# Side-chain swaps in an antibody Fv against a bacterial MoaF-like domain-containing protein

The target is a bacterial MoaF-like domain-containing protein.

Target sequence: MSNTIEIIGKKFHANFADFAFELSFESETQLTWKALTNEEFGAFETVSITKTEIRPNVYMIYWKEKSGTTVTHLEDFENGIVYTNITDPDNNFTNLKGTLKQL

Starting Fv, with VH and VL each numbered sequentially: VH: EVQLVQSGAEVKKPGASVKVSCKASGYNFETSLMHWVRQAPGQGLEWIGGIVIEFDSTVYRRKFQGRVTMTADTSTSTVYMELSSLRSEDTAVYYCARLGDLWYFDVWGQGTLVTVSS VL: DVQVTQSPSSLSASVGDRVTITCRSSQSLDDDNNNKLLSWYLHKPGKAPQLLIYEGSKRASGVPDRFSGSGSGTDFTLTISSLQPEDFATYYCMQFEPNSATFGQGTKVEIK

Predicted complex (target, then binder):
């Protein structure tokens, strides 16, 4: 029996309706995101992440981008749900709920 | 077994619109990215734009903005490209192509000739 | 927008010749993971384009060993080590940047 959902080496679509990303979990500490919507389509960055288990298959995952943007996700792989907090260098704050879908 | 099959050749008059279809099979259509590339006679390959099918999100090359619309129908695994206000310089073979992970086109349709003539 | 320029625009060669085609971009095509965001395509009249090389140097499935890609940053090369009759075609490099894909102008390889 295994209740653990494997995420390392896997890819997901995070859909927040207004924008969406492909998330590639390269390792326990490395994530590559790719923008899938809007004028930023095709933009990507590999970031160093911290992943904190909140409960089985539910993680708080956060990072800082080269731009100075900070991102925190609460990723519930069990239910396919993600929450994001994004603060960009101009102090614009975005808080959204979305879905996770494994590719 | 991965295939992209496009609709047949079209002849159009200037000012009309054309809608080219691209039907996919052999892979997970909904989570894929589909793009369009054309080649006018005597010219090189020119990227037009693409669609992220799952999110119905499109990106178009600046010169086509306002004249092109890309849509997808997941029930038939088909992407459509509609180009409006056709001109003679739009005469070309139009290809659909699947966009891979590191921004390369790994599978191509057979092409659809669109001829615009008065 | 990123620009890519191929050289030469055309060339004549014989079966068995070594052929080299270059592609130069206006910006580096290396990503943060040192991946090369450049691909090479072969195109024959009446056929769909065919992927030859992706990530700068990786051969696509079914592509013969005589095709090789190399380069980094702004300068990339496609080499055909021993030209075969089926290799007479037009070759394109391509880069993809956010909201834009750019093909080189093409290199036509003709039989001498």
């Amino acid at each position: 029996m295994s209740n653990t959902i494997e995420i390392i080496g896997k890819k997901f679509h995070a859909n927040f309706a207004d924008f969406a990303f492909e998330l590639s979990f390269e390792s326990e500490t490395q994530l590559t995101w790719k923008a899938l919507t809007n004028e930023e389509f095709g933009a990507f960055e590999t970031v160093s992440i911290t992943k904190t288990e909140i409960r089985p298959n539910v993680y708080m995952i956060y990072w800082k981008e080269k731009s100075g943007t900070t991102v925190t996700h609460l990723e519930d792989f069990e239910n396919g749900i993600v929450y994001t907090n994004i603060t960009d260098p101009d102090n614009n704050f975005t808080n959204l709920k979305g879905t996770l879908k494994q590719l | 077994e991965v295939q992209l099959v496009q609709s047949g050749a079209e002849v159009k008059k200037p000012g009309a619109s054309v809608k080219v279809s691209c039907k996919a099979s052999g892979y997970n259509f909904e989570t894929s990215l589909m793009h369009w590339v054309r080649q006018a006679p005597g010219q090189g390959l020119e990227w037009i734009g693409g669609i992220v099918i799952e999110f119905d999100s499109t990106v178009y090359r600046r010169k086509f903005q306002g004249r092109v619309t890309m849509t997808a129908d997941t029930s038939t695994s088909t992407v459509y490209m509609e180009l409006s206000s056709l001109r003679s310089e739009d005469t070309a073979v139009y290809y659909c192509a699947r966009l891979g992970d590191l921004w390369y086109f790994d599978v191509w349709g057979q092409g659809t000739l669109v001829t615009v003539s008065s | 927008d990123v620009q890519v320029t191929q050289s030469p625009s055309s060339l004549s060669a014989s079966v068995g010749d070594r052929v080299t085609i270059t592609c130069r971009s206006s910006q580096s095509l290396d990503d943060d993971n040192n991946n090369k965001l450049l691909s090479w395509y072969l195109h024959k009249p009446g056929k769909a384009p065919q992927l030859l090389i992706y990530e700068g140097s990786k051969r696509a499935s079914g592509v013969p060993d005589r095709f090789s890609g190399s380069g980094s940053g702004t300068d990339f090369t496609l080499t055909i080590s021993s030209l075969q009759p089926e290799d007479f075609a037009t070759y394109y490099c391509m880069q993809f940047e956010p909201n834009s894909a750019t093909f080189g102008q093409g290199t036509k390889v003709e039989i001498k």

All structures and binding outcomes here are computed predictions, not measurements.

## Design 1: VH V52→L and VL D32→S

Where VH V52→L and VL D32→S are made, the binder's predicted affinity slips. In the starting design, VH V52 in CDR-H2 rests against target L36 and F41, and VL D32 in CDR-L1 forms a salt bridge with target K66. The variant cannot be placed reliably on the target, so its contacts are unknown. The longer leucine may crowd a snug hydrophobic site, and serine lacks the charge to pair with lysine. The starting design remains the current lead.

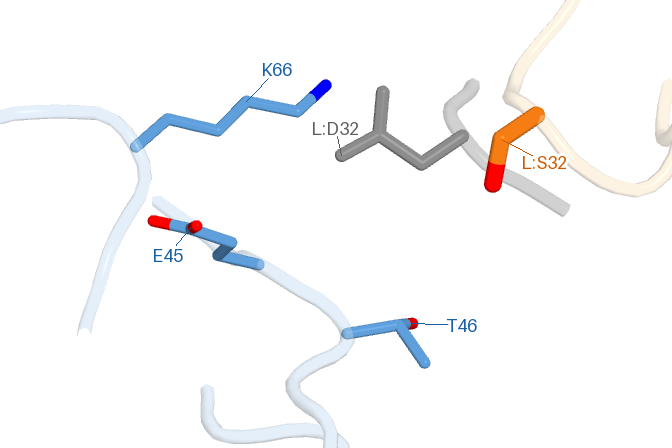
VL D32→S, laid onto the earlier pose near target E45, T46 and K66, with the old side chain gray, the new one orange and target residues blue. Only one of the repeated predictions is pictured each time, with dashes for its possible hydrogen bonds; some don't hold up in repeat predictions, and the text doesn't count them.

## Design 2: VH E54→R, VL D32→E and VL N33→Y

Once VH E54→R, VL D32→E and VL N33→Y are made, the modelled interaction with the target is severely undermined. In the current lead, VH E54 hydrogen-bonds to target H13 and pairs with target K101, while VL N33 hydrogen-bonds to target T46. No dependable complex emerges. Arginine facing a lysine is a plausible cause, though the bulky tyrosine or the longer acid near target K66 could contribute. The swaps are dropped.

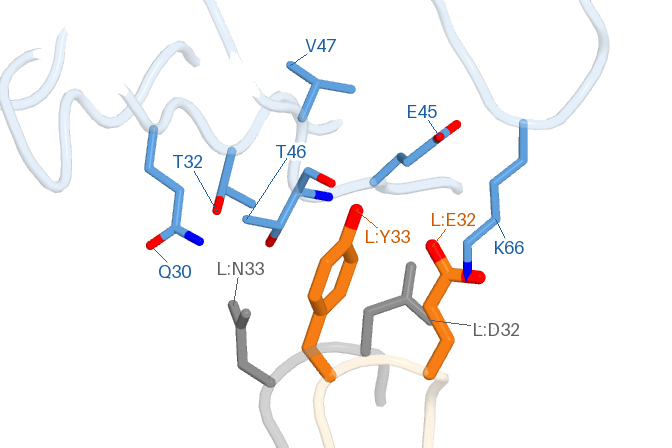
VL N33→Y and VL D32→E, laid onto the earlier pose near target E45, T46 and K66.

## Design 3: VH V59→W and VL N99→R

This design makes VH V59→W and VL N99→R. Predicted outcome: loss of affinity. Both original residues meet target F41, VH V59 through its side chain and VL N99 through a backbone-to-backbone hydrogen bond. VL N99 also hydrogen-bonds to the backbone of target E39. The variant's placement is uncertain, but two much larger side chains may leave too little room for this target loop. Neither is kept.

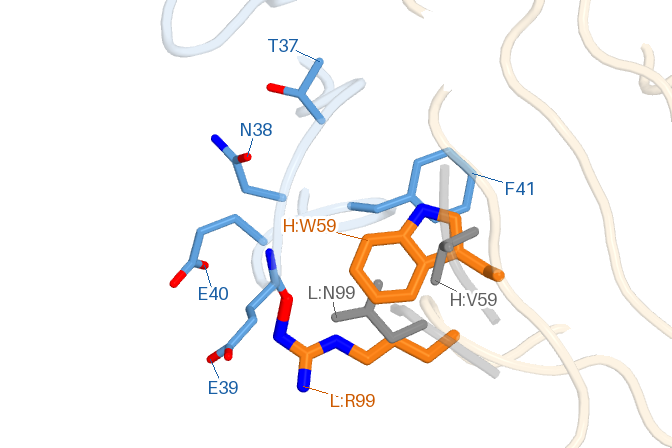
VL N99→R and VH V59→W beside the target loop from T37 to F41.

## Design 4: VL G56→V and VL P98→V

Where VL G56→V and VL P98→V are made, predicted affinity climbs. VL position 56 in CDR-L2 has no lasting target contact before or after. In CDR-L3, VL P98 lies against target G42 and A43, whereas valine meets target E40 and A43.

CDR-L1 contacts shift too: VL N33 trades its hydrogen bond to target T46 for contact with target F44, VL D31 leaves that ring, and VL D32 loses its salt bridge. Removing proline's backbone constraint may let CDR-L3 fit better, although neither swap is tested alone. This design becomes the current lead, carrying both.

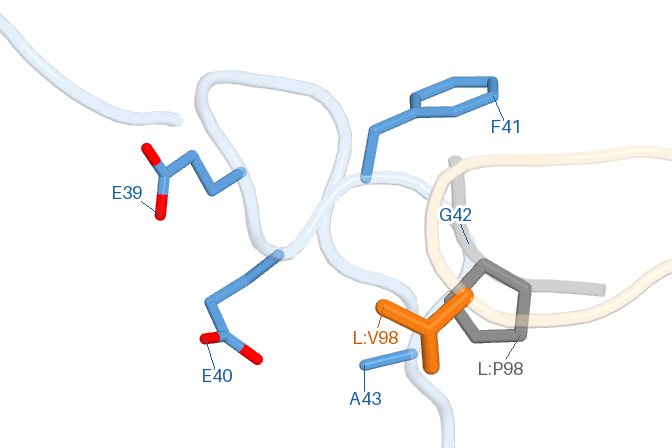
VL P98→V beside target E40, F41, G42 and A43.

## Design 5: VH D101→E and VL N99→E

Once VH D101→E and VL N99→E are made, the computed interaction is greatly weakened. In the current lead, VH D101 in CDR-H3 touches target K11 and makes a backbone hydrogen bond to target K34, while VL N99 lies against target E39. The variant has no trustworthy binding geometry. Charge repulsion is a reasonable inference, since one new glutamate would sit near target E39 and the other could reach toward target E22. Both are discarded.

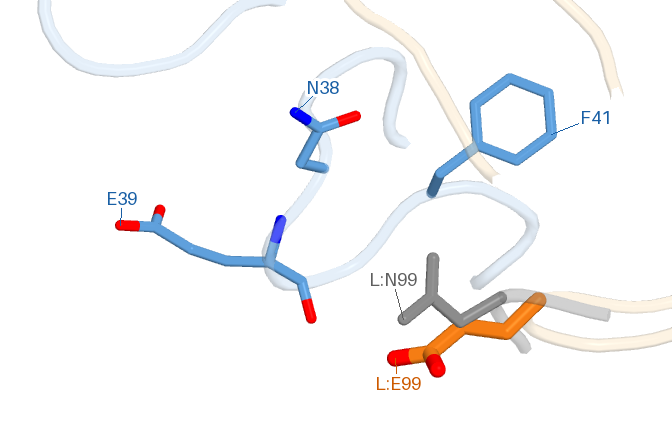
VL N99→E with target N38, E39 and F41.

## Design 6: VH T31→I and VL V98→I

Here the swaps are VH T31→I and VL V98→I. Predicted outcome: loss of affinity. VH position 31 in CDR-H1 still touches target L103, and VL position 98 still touches target E40 and A43. The larger side chains find no new partners, and the contacts do not explain the loss. The current lead stands.

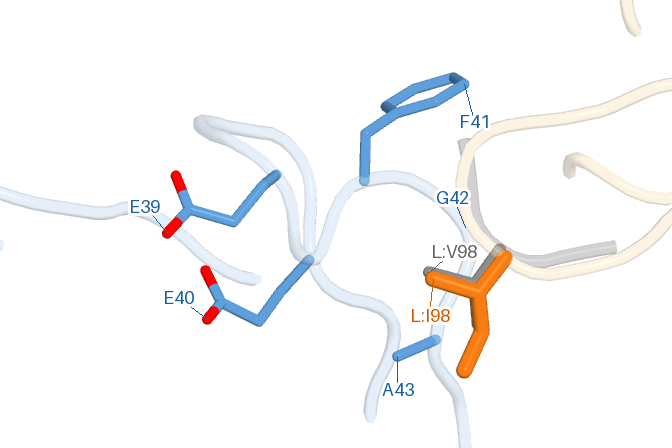
VL V98→I beside the target stretch from E39 to A43.

## Design 7: VH T31→Q and VH L102→N

With VH T31→Q and VH L102→N in place, the binder's predicted affinity rises. VH Q31 keeps the contact with target L103 and adds a hydrogen bond to the backbone of target Q102. VH L102 only grazes target K34, whereas asparagine hydrogen-bonds to it. Each amide thus finds a polar partner, and either or both may account for the gain. Both swaps pass into the current lead.

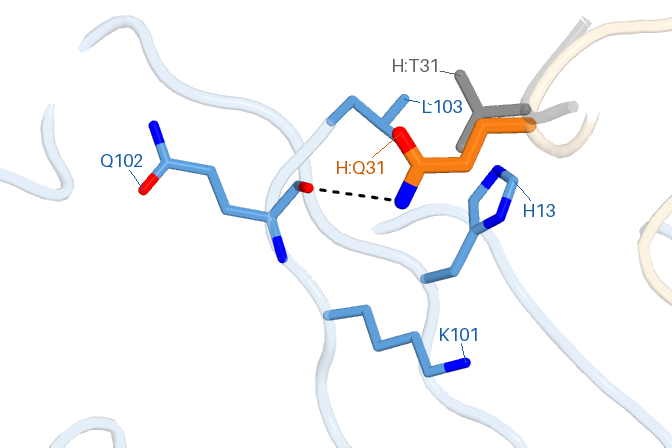
VH T31→Q with target H13, K101, Q102 and L103.

## Design 8: VL N33→R and VL F96→L

Once VL N33→R and VL F96→L are made, the predicted interaction is undermined. VL N33 only brushes target F44 and K66, and arginine reaches the F44 backbone with a hydrogen bond. However, VL F96 sits against target F41 and G42, and leucine holds neither contact.

Hydrogen bonds from VH N102 to target K34 and from VH W103 to the target G42 backbone also vanish, though VH W103 gains contact with target L36 and VH D101 is no longer close to target E22. Losing the aromatic ring probably costs more than these gains return. The swaps are set aside.

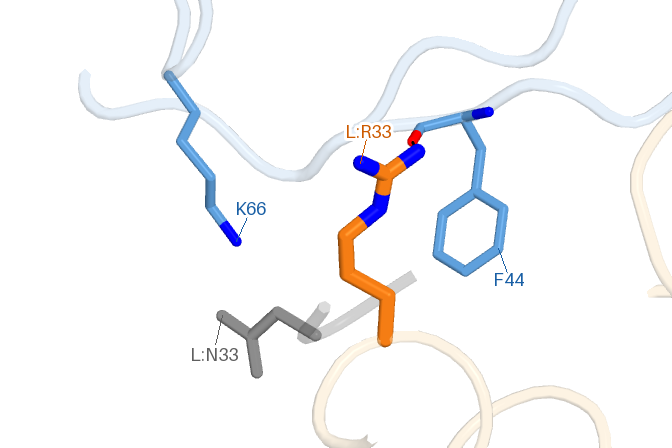
VL N33→R with target F44 and K66.

## Design 9: VH M34→L and VH N102→L

This design pairs VH M34→L with VH N102→L. Predicted outcome: loss of affinity. VH position 34 makes no persistent target contact as either residue. Leucine at VH 102 gives up the hydrogen bond to target K34 and only skims that lysine, and VH W103 loses its bond to the target G42 backbone. In this setting, polar contacts appear to be lost with no packing in return. The current lead is unchanged.

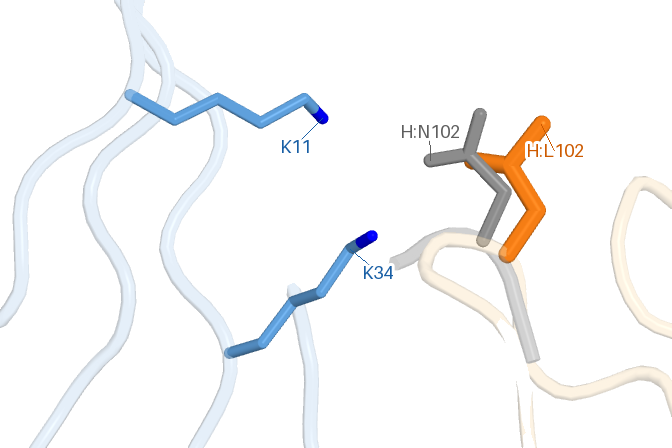
VH N102→L with target K11 and K34.

## Design 10: VH W103→T and VL D32→Y

Where VH W103→T and VL D32→Y are made, predicted affinity falls steeply. In the current lead, VH W103 spreads across target K34, F41, G42 and F44 and hydrogen-bonds to the G42 backbone, while VL D32 hardly reaches target K66. The variant finds no convincing position on the target. Threonine is far too small to cover the same surface as tryptophan, making it the likelier cause, though the tyrosine may add to the loss. Neither is retained.

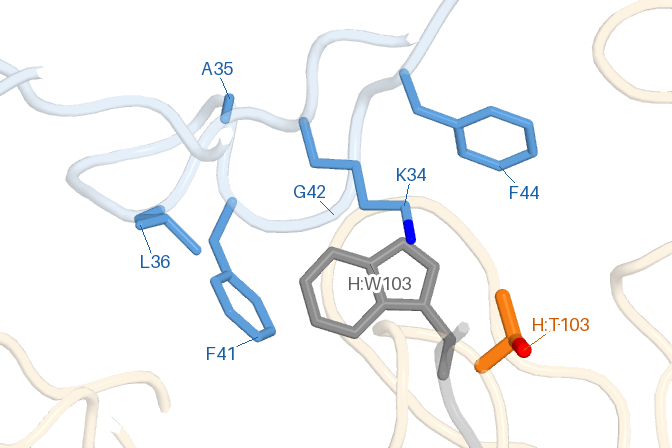
VH W103→T, laid onto the earlier pose among target K34, L36, F41, G42 and F44.

## Design 11: VH W103→Y, VL D31→S and VL K36→V

Once VH W103→Y, VL D31→S and VL K36→V are made, the modelled interaction is weakened. Tyrosine still covers target K34, G42 and F44, but loses target F41 and the hydrogen bond to the G42 backbone. The CDR-L1 changes are smaller: VL S31 gains a faint contact with target K66, VL V36 loses one with target F44, and VL N35 settles against that ring. Tyrosine seems only a partial substitute for tryptophan, although its effect is not isolated. The current lead stays.

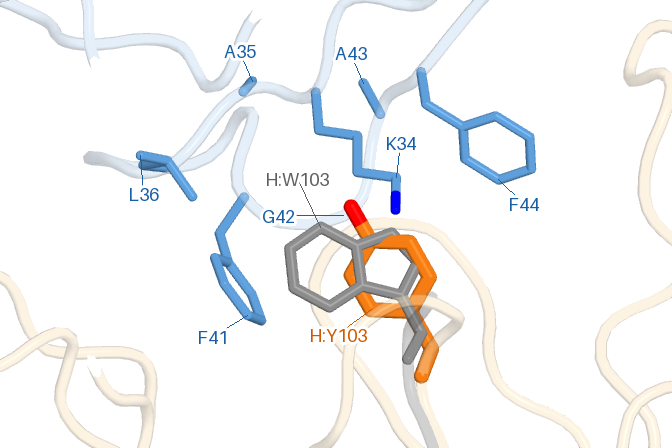
VH W103→Y among target K34, F41, G42 and F44.

## Design 12: VH D101→E and VL N99→L

The swaps are VH D101→E and VL N99→L. Predicted outcome: a large loss of affinity. In the current lead, VH D101 lies near the like charge of target E22, and VL N99 shares a backbone hydrogen bond with target F41. The new complex is too uncertain to read. Leucine is neutral, so repulsion at VL 99 cannot explain both this result and design 5. The shared VH E101 may fit poorly, or asparagine may be needed to shape CDR-L3. Both swaps are dropped.

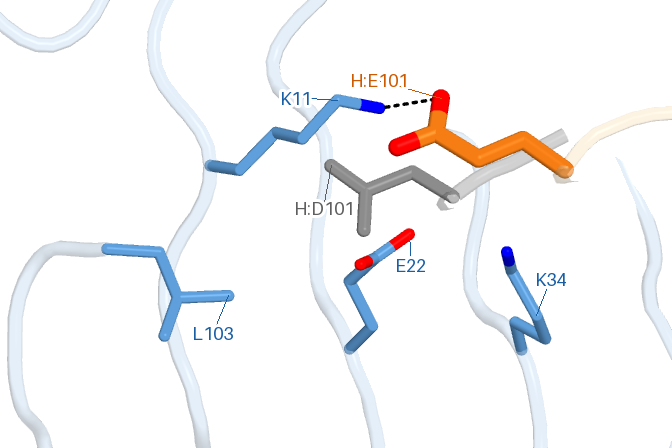
VH D101→E with target K11, E22, K34 and L103.

## Design 13: VH H35→Y, VH E54→D and VH S57→M

With VH H35→Y, VH E54→D and VH S57→M in place, computed affinity drops sharply. In the current lead, VH H35 touches target F41, VH S57 touches target T37, and VH E54 links target H13 and K101. No reliable arrangement is found for the variant. Aspartate keeps the charge but may fall short of its partners, while tyrosine and methionine may crowd the target loop. None is carried forward.

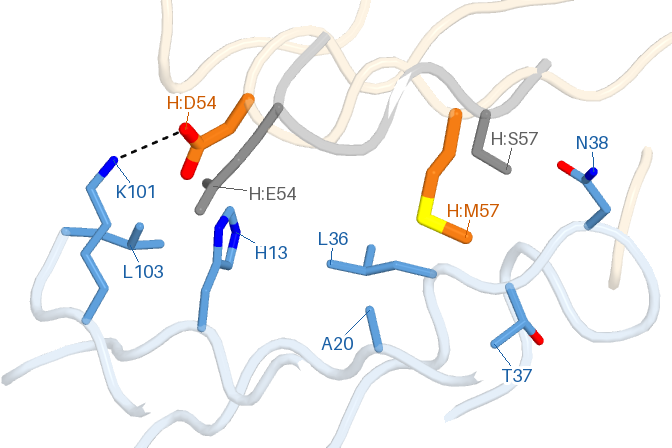
VH S57→M and VH E54→D with target H13, L36, T37 and K101.

## Design 14: VL D32→N and VL N99→D

Once VL D32→N and VL N99→D are made, the predicted interaction is badly undermined. VL D32 has only a marginal contact with target K66, whereas VL N99 holds the backbone of target F41. The variant's contacts cannot be assigned. Both swaps roughly preserve size, which points to charge or hydrogen bonding: aspartate at VL 99 removes an amide donor and puts an acid near target E39. The current lead is kept.

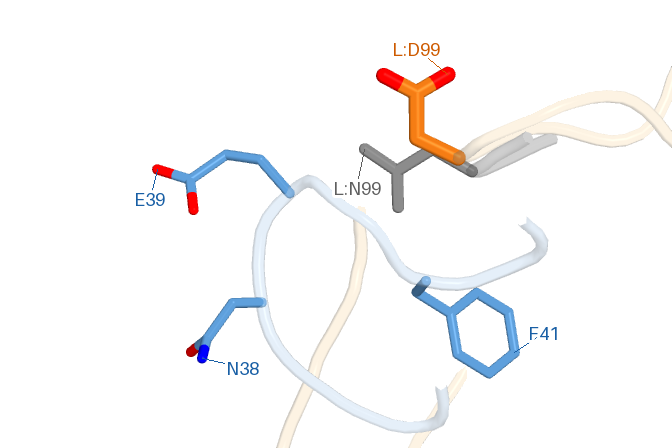
VL N99→D with target N38, E39 and F41.

## Design 15: VH M34→L, VH N102→L and VL L37→V

This design combines VH M34→L, VH N102→L and VL L37→V. Predicted outcome: gain of affinity. VH position 34 still has no stable target contact, and VL position 37 stays against target F44. VH L102 loses asparagine's hydrogen bond but now nestles against target K34 and F44. VH D101 gains a salt bridge to target K34 and VL N35 meets target F44, while VH W103 lets go of target F41.

Only VL L37→V separates this design from design 9, so it makes the difference in this background. The shorter valine plausibly leaves room for VH L102 and target F44 to come together. All three swaps are kept.

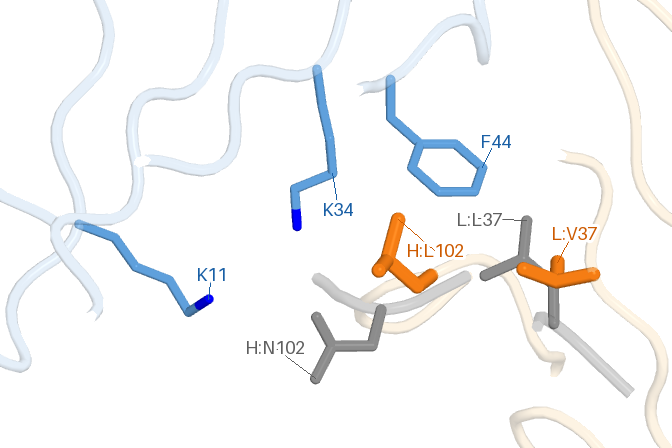
VH N102→L and VL L37→V with target K11, K34 and F44.

## The resulting Fv

Design 15 is the best overall, with predicted binding far better than the start's. It carries VH T31→Q and M34→L, and VL L37→V, G56→V and P98→V. VH 102 is back to its starting leucine.

Final sequence: VH: EVQLVQSGAEVKKPGASVKVSCKASGYNFEQSLLHWVRQAPGQGLEWIGGIVIEFDSTVYRRKFQGRVTMTADTSTSTVYMELSSLRSEDTAVYYCARLGDLWYFDVWGQGTLVTVSS VL: DVQVTQSPSSLSASVGDRVTITCRSSQSLDDDNNNKVLSWYLHKPGKAPQLLIYEVSKRASGVPDRFSGSGSGTDFTLTISSLQPEDFATYYCMQFEVNSATFGQGTKVEIK

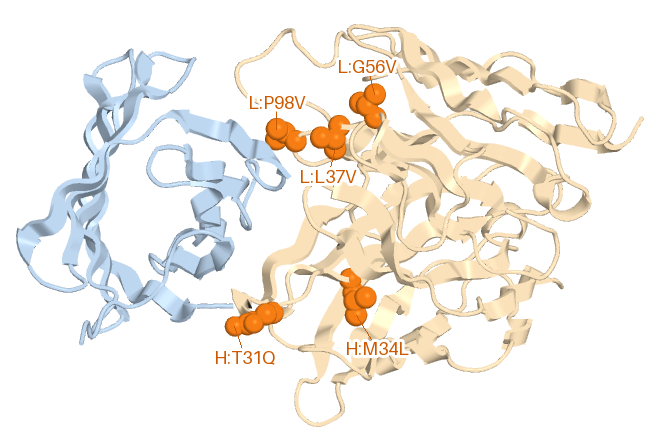
The whole final complex, with the target pale blue, the binder pale orange and side chains that differ from the start as orange spheres.

## What this target wants from a binder

The predictions favor close packing around target F41 and F44. VH L33, H35, V52, V59 and L99 surround the first together with VL F96, while VH L102, VH W103, VL N35 and VL V37 meet the second. The favored designs keep tryptophan at VH 103 and phenylalanine at VL 96, with compact valines at VL 37 and 98. VH 102 appears to depend on its neighbors: asparagine suits VL L37, while leucine packs well alongside VL V37. VH F55, never varied, covers a further patch around target H13 and L36.

Among polar residues, the predictions favor VH E54 facing target H13 and K101, VH D101 between target K11 and K34, VH Q31 beside target L103, and VL N99 against target E39 and F41. They disfavor designs that add bulk around target F41, shrink the central aromatics, alter the length or charge of those two VH acids, or replace VL N99. Because these swaps come in groups, the warnings are firmer for the combinations than for any single residue.